# Mutating an antibody Fv against a DUF4031 domain-containing protein

Target, a DUF4031 domain-containing protein: MIYVDVLMDHGWKMRGHRVKNCHMFCDGDLEELHLFAESIGMKRSWFQNKRVPHYDLREVRRNDAVLKGAKELTRKEAVAIWKKLYPKVK

Starting Fv, with heavy and light chains each numbered sequentially: VH: QVQLVQSGAEVKKPGSSVKVSCKASGYIFTHYPLNWVRQAPGQGLEWMGEIFLLRDFTYYNEKFKAKATITADKSTSTAYMELSSLRSEDTAVYYCARDGYDGGGALEYWGQGTTVTVSS VL: DIQMTQSPSSLSASVGDRVTITCRASQDVDEYLNWYQQKPGKAPKLLIYYTDELQSGVPSRFSGSGSGTDFTFTISSLQPEDIATYFCQQNYGLLYTFGGGTKVEIK

Predicted starting complex, target first:
């Protein structure tokens, strides 16, 4: 399953205007996440290999992702899924 | 090597239909969107739609939604586009094209084109 | 729909000349702008993607620049084999649209 969370203002600006972004991530094979991201115009080099591996999407790409079957999550749902998939490493 | 090989030229009468094929090789067929683009004689390029089998997704340019039906057969790695109720203005070259690896939405690989001529 | 306005529609230049083609989008497309070359009877060939990224095997005399709504494609020194029609294309949304094309000829 491919997921997208809530658009939030992270302080980014594009040509002088504030932009919002969200995270797109998966609960399955990361290769499927990469292929999905490419299908909506993302480059693999934009992948954030962090504690929660993800892509940052602006609104237009988030809309494309939802249209192609990504599941929209509330902030609460996203946190619950992150904890399940990526528990703390000791 | 990625290759897209299309079916041959067609001459059709108004009101008939045509089904153009695009056989893919050199990559995992389900993993990349396959697009259809038309070019009327002496005209520019118009994107018609895509099929993306990884997500079981088909998306149409609204201009062509009533005209075109895009399908695919995974077992033969072949995409199809059927044009219905053909009119003279449907005379064009029809291309299939695949998204690039690094430039999703940039059309890196193209079929040779299929000329469809609609005349009475 | 995002309309792509390409200019000029045609041009003639001498071998060795710098050639510049412009493409204007009806709305902000960020850097989601690609350039294609098409020779008569052939499929288009991708030259540049994401505004300024050269496709593998494309000569360095081809370049692109811009962002938002205004984009430029440049051939730094025109060669005889560059006679073709050039198209811009946006992929900001899922509905891709192309510019009307620029036919480049040798004087």
């Amino acid at each position: 399953m491919i997921y997208v969370d809530v658009l939030m203002d992270h302080g980014w600006k594009m040509r002088g205007h504030r932009v919002k972004n969200c995270h797109m991530f998966c609960d399955g094979d990361l290769e499927e996440l990469h292929l999905f991201a490419e299908s909506i115009g993302m480059k693999r080099s934009w992948f954030q290999n962090k504690r929660v591996p993800h892509y940052d999407l602006r609104e237009v790409r988030r809309n494309d992702a939802v249209l192609k079957g990504a599941k929209e999550l509330t902030r609460k749902e996203a946190v619950a899924i992150w904890k399940k998939l990526y528990p703390k490493v000791k | 090597q990625v290759q897209l090989v299309q079916s041959g030229a067609e001459v059709k009468k108004p009101g008939s239909s045509v089904k153009v094929s695009c056989k893919a090789s050199g990559y995992i067929f389900t993993h990349y969107p396959l697009n259809w683009v038309r070019q009327a004689p002496g005209q520019g390029l118009e994107w018609m739609g895509e099929i993306f089998l990884l997500r079981d997704f088909t998306y149409y340019n609204e201009k062509f939604k009533a005209k075109a039906t895009i399908t695919a057969d995974k077992s033969t790695s072949t995409a199809y586009m059927e044009l219905s109720s053909l009119r003279s203005e449907d005379t064009a070259v029809y291309y299939c094209a695949r998204d690039g690896y690094d430039g999703g939405g940039a059309l890196e690989y193209w079929g040779q084109g299929t000329t469809v001529t609609v005349s009475s | 729909d995002i309309q792509m306005t390409q200019s000029p529609s045609s041009l003639s230049a001498s071998v060795g000349d710098r050639v510049t083609i412009t493409c204007r989008a009806s709305q902000d497309v960020d850097e989601y702008l690609n350039w294609y070359q098409q020779k008569p009877g052939k499929a288009p060939k991708l030259l540049i993607y994401y505004t300024d990224e050269l496709q593998s095997g494309v000569p360095s005399r081809f370049s692109g620049s811009g962002s938002g709504t205004d984009f430029t494609f440049t051939i730094s020194s025109l060669q005889p084999e560059d006679i073709a029609t050039y198209f811009c294309q946006q992929n900001y949304g899922l509905l891709y649209t192309f510019g009307g094309g620029t036919k480049v000829e040798i004087k």

All structures and effects on binding described here are computed, and none is measured.

## 1. Heavy D102N

Heavy D102N, in CDR-H3, is predicted to improve binding. The aspartate only grazes target E38, K43 and R44, and the asparagine only grazes K43, while neighbouring heavy Y101 stops packing on R44. Removing a negative charge near E38 may help, but these faint contacts do not explain the gain. The mutant becomes the running best.

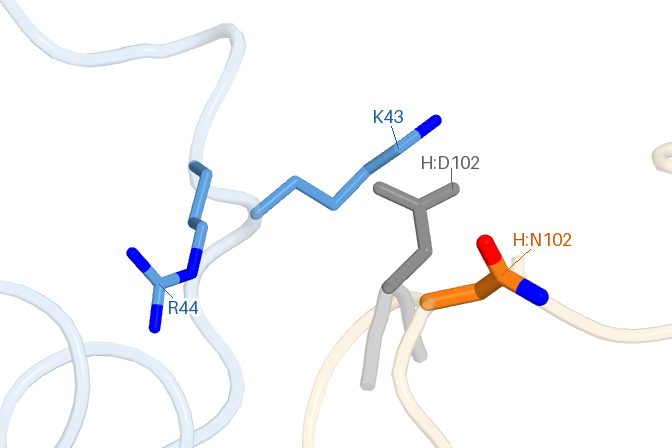
Heavy D102N beside target K43 and R44, with the old side chain gray, the new one orange and target residues blue. Only one of the repeated predictions is pictured each time, with dashes for its possible hydrogen bonds; the discussion ignores those that don't recur across predictions.

## 2. Heavy D99Q

With heavy D99Q, also in CDR-H3, the modelled interface improves. The aspartate has no stable contact with the target, whereas glutamine hydrogen-bonds to the backbone of helical target residue E38. Glutamine is one carbon longer and carries an amide that can donate a hydrogen bond, which probably lets it engage a backbone that aspartate cannot. The running best now carries heavy D99Q and D102N.

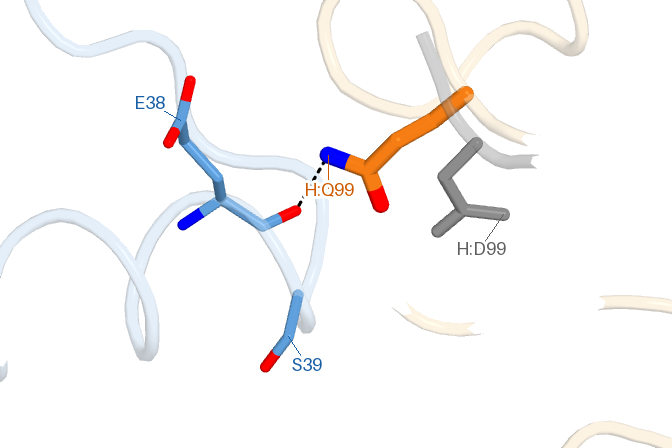
Heavy D99Q with target E38 and S39.

## 3. Heavy P33E

Predicted affinity decreases sharply with heavy P33E in CDR-H1. Proline packs against target S39, but with glutamate the complex cannot be placed reliably, so no new contacts can be described. A compact, rigid ring plausibly suits this spot on the target helix better than a longer, charged side chain that needs water or a polar partner. Heavy P33 stays.

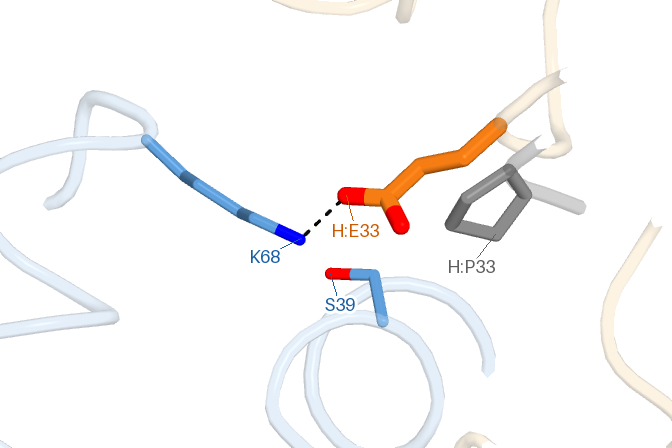
Heavy P33E with target S39 and K68.

## 4. Heavy F57V

Heavy F57V, in CDR-H2, is expected to give a much weaker binder. Phenylalanine lies against both L67 and K68 of a target helix, while valine reaches only K68. Both side chains are hydrophobic, so the loss probably reflects size: the broad ring can cover the leucine and the lysine together, and the short branched side chain cannot. The running best keeps heavy F57.

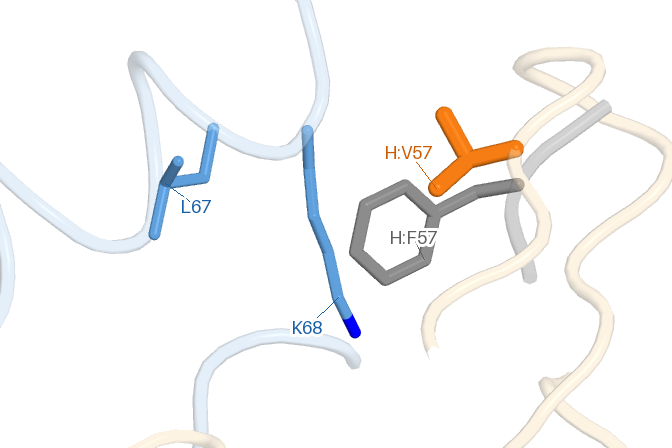
Heavy F57V with target L67 and K68.

## 5. Light L94H

The modelled interface deteriorates with light L94H in CDR-L3. Leucine packs on target D64 and K68, which lie about a turn apart on the same helix. Histidine leaves both and rests on L67. Its flat, polar ring seems a poorer match than leucine for the carbon-rich parts of those side chains, and the mutation is dropped.

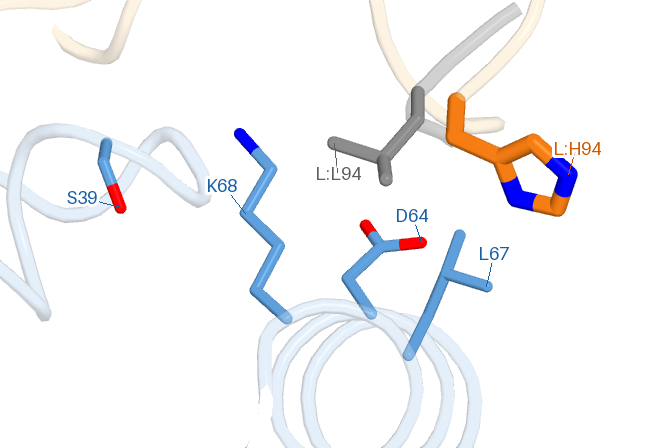
Light L94H with target S39, D64, L67 and K68.

## 6. Light L94N

Light L94N, at the same position, is predicted to impair binding severely. Like histidine, asparagine trades the packing on target D64 and K68 for contact with L67. It is close to leucine in shape but polar, and it gains no hydrogen bond to the target in return. Together, the two mutants suggest that this position needs a nonpolar side chain, even beside charged target residues. Light L94 is retained.

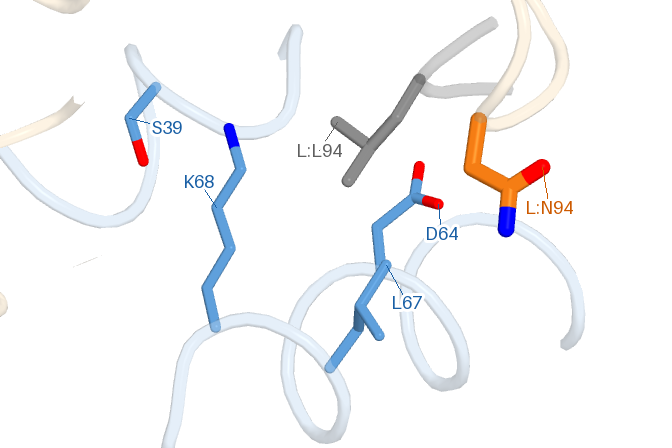
Light L94N with target S39, D64, L67 and K68.

## 7. Heavy Y32S

Heavy Y32S, in CDR-H1, decreases predicted affinity. Tyrosine packs on target L35, whereas serine makes no lasting contact with the target. The hydrogen bond from heavy Q99 to the target E38 backbone also disappears. Serine is probably too short to reach the helix, and the lost bulk may also leave the nearby CDR-H3 less well supported. The running best is unchanged.

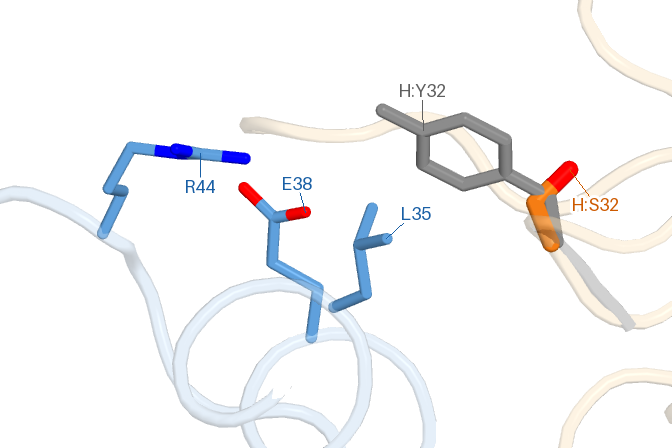
Heavy Y32S with target L35, E38 and R44.

## 8. Heavy G105P

The CDR-H3 mutant heavy G105P is expected to be a weaker binder. Glycine only brushes G41 in a target loop. Proline packs against it, and light Y32 gains both packing on G41 and a hydrogen bond to its backbone. However, heavy Q99 loses its bond to the target E38 backbone. The added bulk or rigidity may shift CDR-H3 at a cost that the new contacts do not repay. Heavy G105 stays.

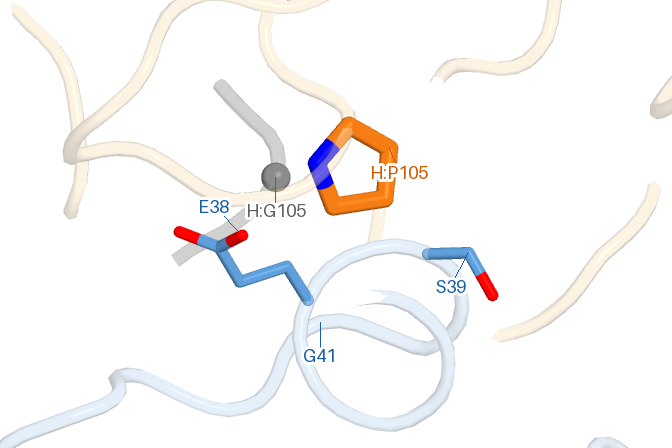
Heavy G105P with target E38, S39 and G41.

## 9. Heavy G105I

Heavy G105I is also predicted to impair binding. Isoleucine packs on target G41, as proline does, but this time the contact lost is that of light L94 with target K68. Each substitution adds local packing and gives up a contact elsewhere. This suggests that there is little spare room here, or that the loop relies on the backbone freedom of glycine. The mutation is not carried forward.

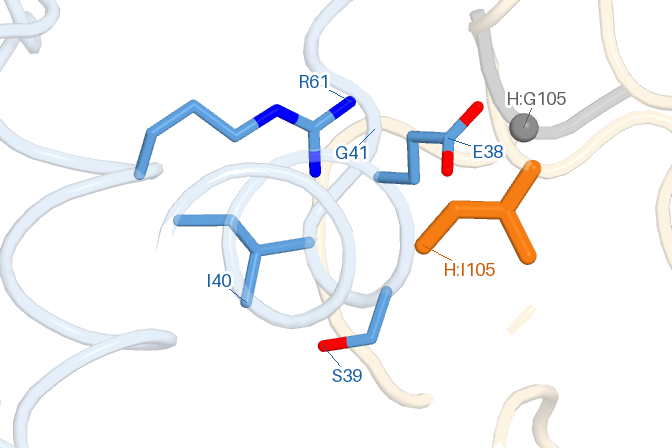
Heavy G105I with target E38, S39, I40, G41 and R61.

## 10. Light Y50F

Predicted affinity is essentially unchanged by light Y50F in CDR-L2. Tyrosine packs on target K43 and W46, and phenylalanine keeps only the W46 contact. The aromatic ring against the tryptophan appears to supply whatever this position contributes, with the hydroxyl and the K43 contact adding little. The running best keeps the tyrosine.

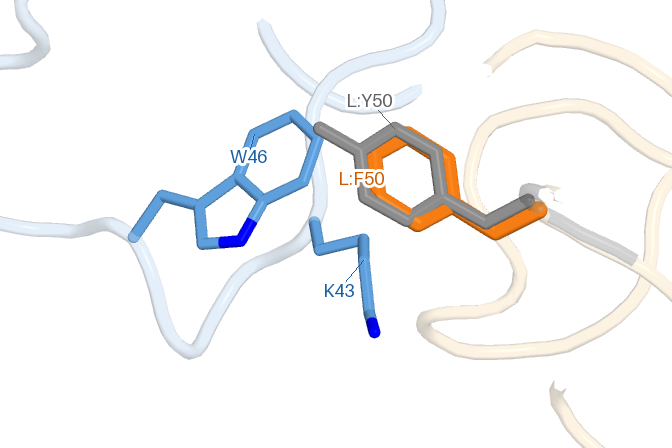
Light Y50F with target K43 and W46.

## 11. Light Y92N

Light Y92N, in CDR-L3, increases predicted affinity. Tyrosine packs on target V60 and hydrogen-bonds through its own backbone to R61. Asparagine keeps the V60 contact but not that bond, and light L94 stops packing on target D64.

The gains appear on the other chain, where heavy N102 now packs on target K43 and hydrogen-bonds to the backbones of R44 and S45. The smaller side chain may let the Fv settle differently on the target, although the contacts do not establish the cause. Light Y92N joins heavy D99Q and D102N in the running best.

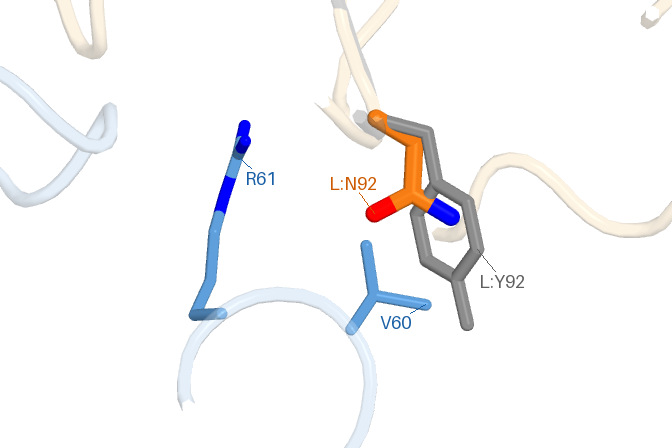
Light Y92N with target V60 and R61.

## 12. Light D30E

With light D30E in CDR-L1, the modelled interface neither improves nor deteriorates. Both acids form a salt bridge with R58 in a target loop, and the longer glutamate also packs against it. Light N92 gains a hydrogen bond to target R61, and the light L94 backbone gains one to D64. Meanwhile, heavy N102 loses a bond to target S45, light Y32 leaves W46, and the light N91 backbone releases R61. These exchanges seem to cancel while the charge pairing persists. Light D30 remains.

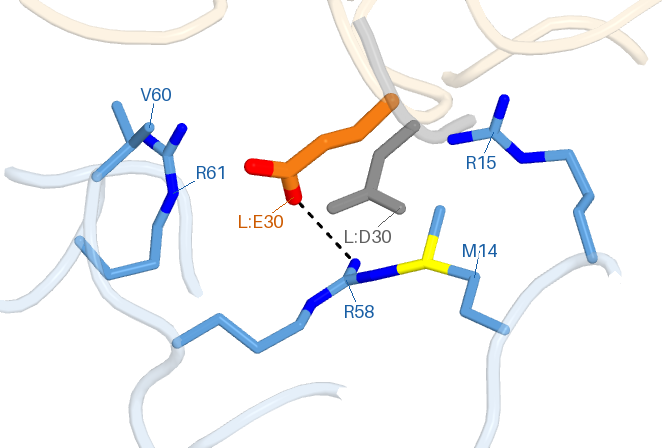
Light D30E with target M14, R15, R58, V60 and R61.

## 13. Heavy N102D

Heavy N102D, which restores the starting residue, is expected to bind about as well as the running best. Aspartate keeps the packing on target K43 and the hydrogen bond to the R44 backbone, but loses asparagine's bonds to S45. Those bonds therefore seem to add little, or the negative charge near K43 and R44 compensates. The earlier advantage of asparagine appears to depend on the surrounding sequence, which has since gained heavy D99Q and light Y92N. Heavy N102 is kept.

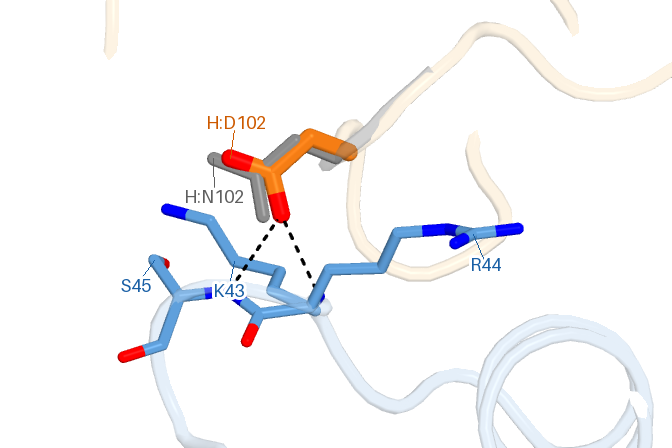
Heavy N102D with target K43, R44 and S45.

## 14. Heavy Y32R

Heavy Y32R has no clear effect on predicted binding. Arginine replaces the packing on target L35 with a salt bridge to E38, but also brings its positive charge close to target R44. The light L94 backbone gains a hydrogen bond to target D64, while heavy N102 loses its contacts with K43 and S45. Set beside the serine mutant, this suggests that the position needs a side chain long enough to engage the helix, by packing or by charge. The running best keeps heavy Y32.

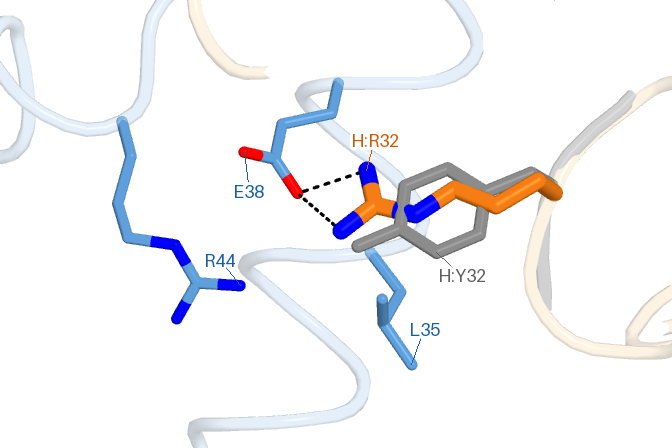
Heavy Y32R with target L35, E38 and R44.

## 15. Heavy R55V

Predicted affinity holds steady with heavy R55V in CDR-H2. Arginine packs on target F36, and the much shorter valine does the same. A modest nonpolar surface seems sufficient against this phenylalanine, with no evident need for the positive charge. As nothing is gained, heavy R55 stays.

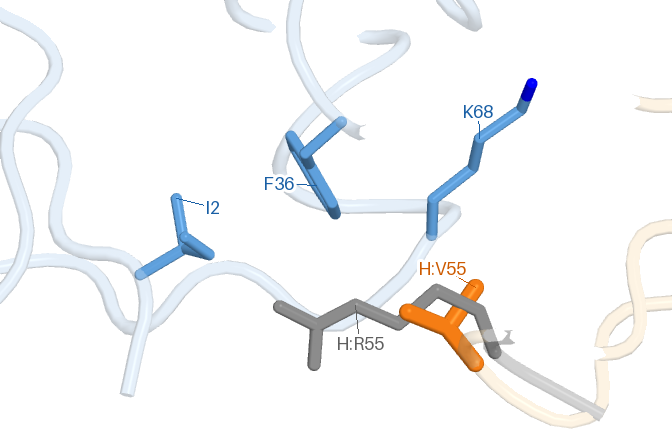
Heavy R55V with target I2, F36 and K68.

## 16. Heavy Y59T

The modelled interface is about as good with heavy Y59T, in CDR-H2, as without it. Tyrosine packs on target L67, whereas threonine has no persistent target contact. Elsewhere, heavy F52 gains packing on target K68, light L94 packs on D64 again, and the light G93 backbone hydrogen-bonds to R61. These adjustments may offset the missing ring, which appears more dispensable than that of heavy F57. The mutation is not adopted.

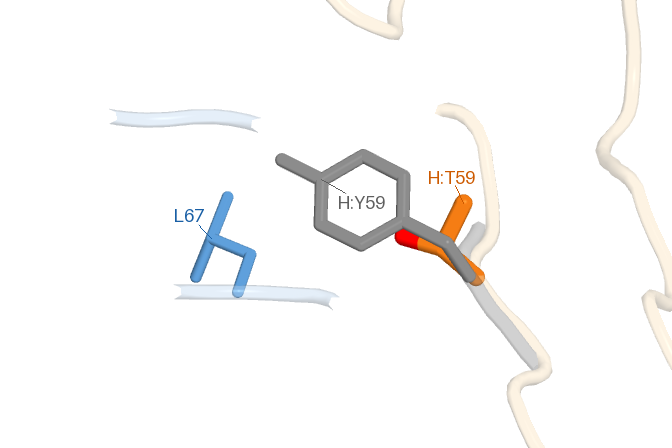
Heavy Y59T with target L67.

## Final design and what the target favors

The best design overall is mutant 11, which carries heavy D99Q, heavy D102N and light Y92N. It is expected to be a much stronger binder than the starting Fv, and its interface is modelled with confidence.

Final sequence: VH: QVQLVQSGAEVKKPGSSVKVSCKASGYIFTHYPLNWVRQAPGQGLEWMGEIFLLRDFTYYNEKFKAKATITADKSTSTAYMELSSLRSEDTAVYYCARQGYNGGGALEYWGQGTTVTVSS VL: DIQMTQSPSSLSASVGDRVTITCRASQDVDEYLNWYQQKPGKAPKLLIYYTDELQSGVPSRFSGSGSGTDFTFTISSLQPEDIATYFCQQNNGLLYTFGGGTKVEIK

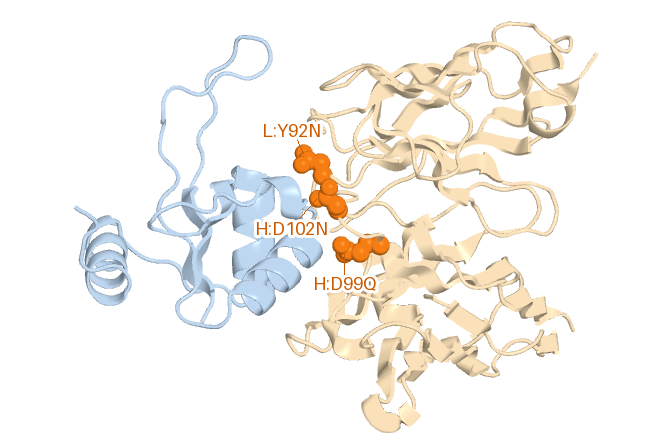
The whole final complex, with the target pale blue, the binder pale orange and the side chains that differ from the start as orange spheres.

The predictions favor close, nonpolar packing on two target helices. On the helix bearing L67 and K68, they favor a large aromatic at heavy 57 and leucine at light 94. On the helix running through L35 and S39, they favor compact proline at heavy 33, a long side chain such as tyrosine or arginine at heavy 32, and glutamine at heavy 99 to bond with the E38 backbone. Glycine is preferred at heavy 105, facing target G41, and asparagine is preferred to tyrosine at light 92, beside target V60.

Acidic residues meet the target's basic ones in the final model: heavy E50 with K68, light D28 with R15, light D30 with R58 and light E53 with K43. None of these charges is removed in any mutant, so their individual value is unknown. The predictions tolerate either acid at light 30, tyrosine or phenylalanine at light 50, valine at heavy 55, threonine at heavy 59 and, in the final background, asparagine or aspartate at heavy 102.

The changes they disfavor are glutamate at heavy 33, a small side chain at heavy 57 or heavy 32, polar residues at light 94, and added bulk at heavy 105, even where that bulk makes a new contact.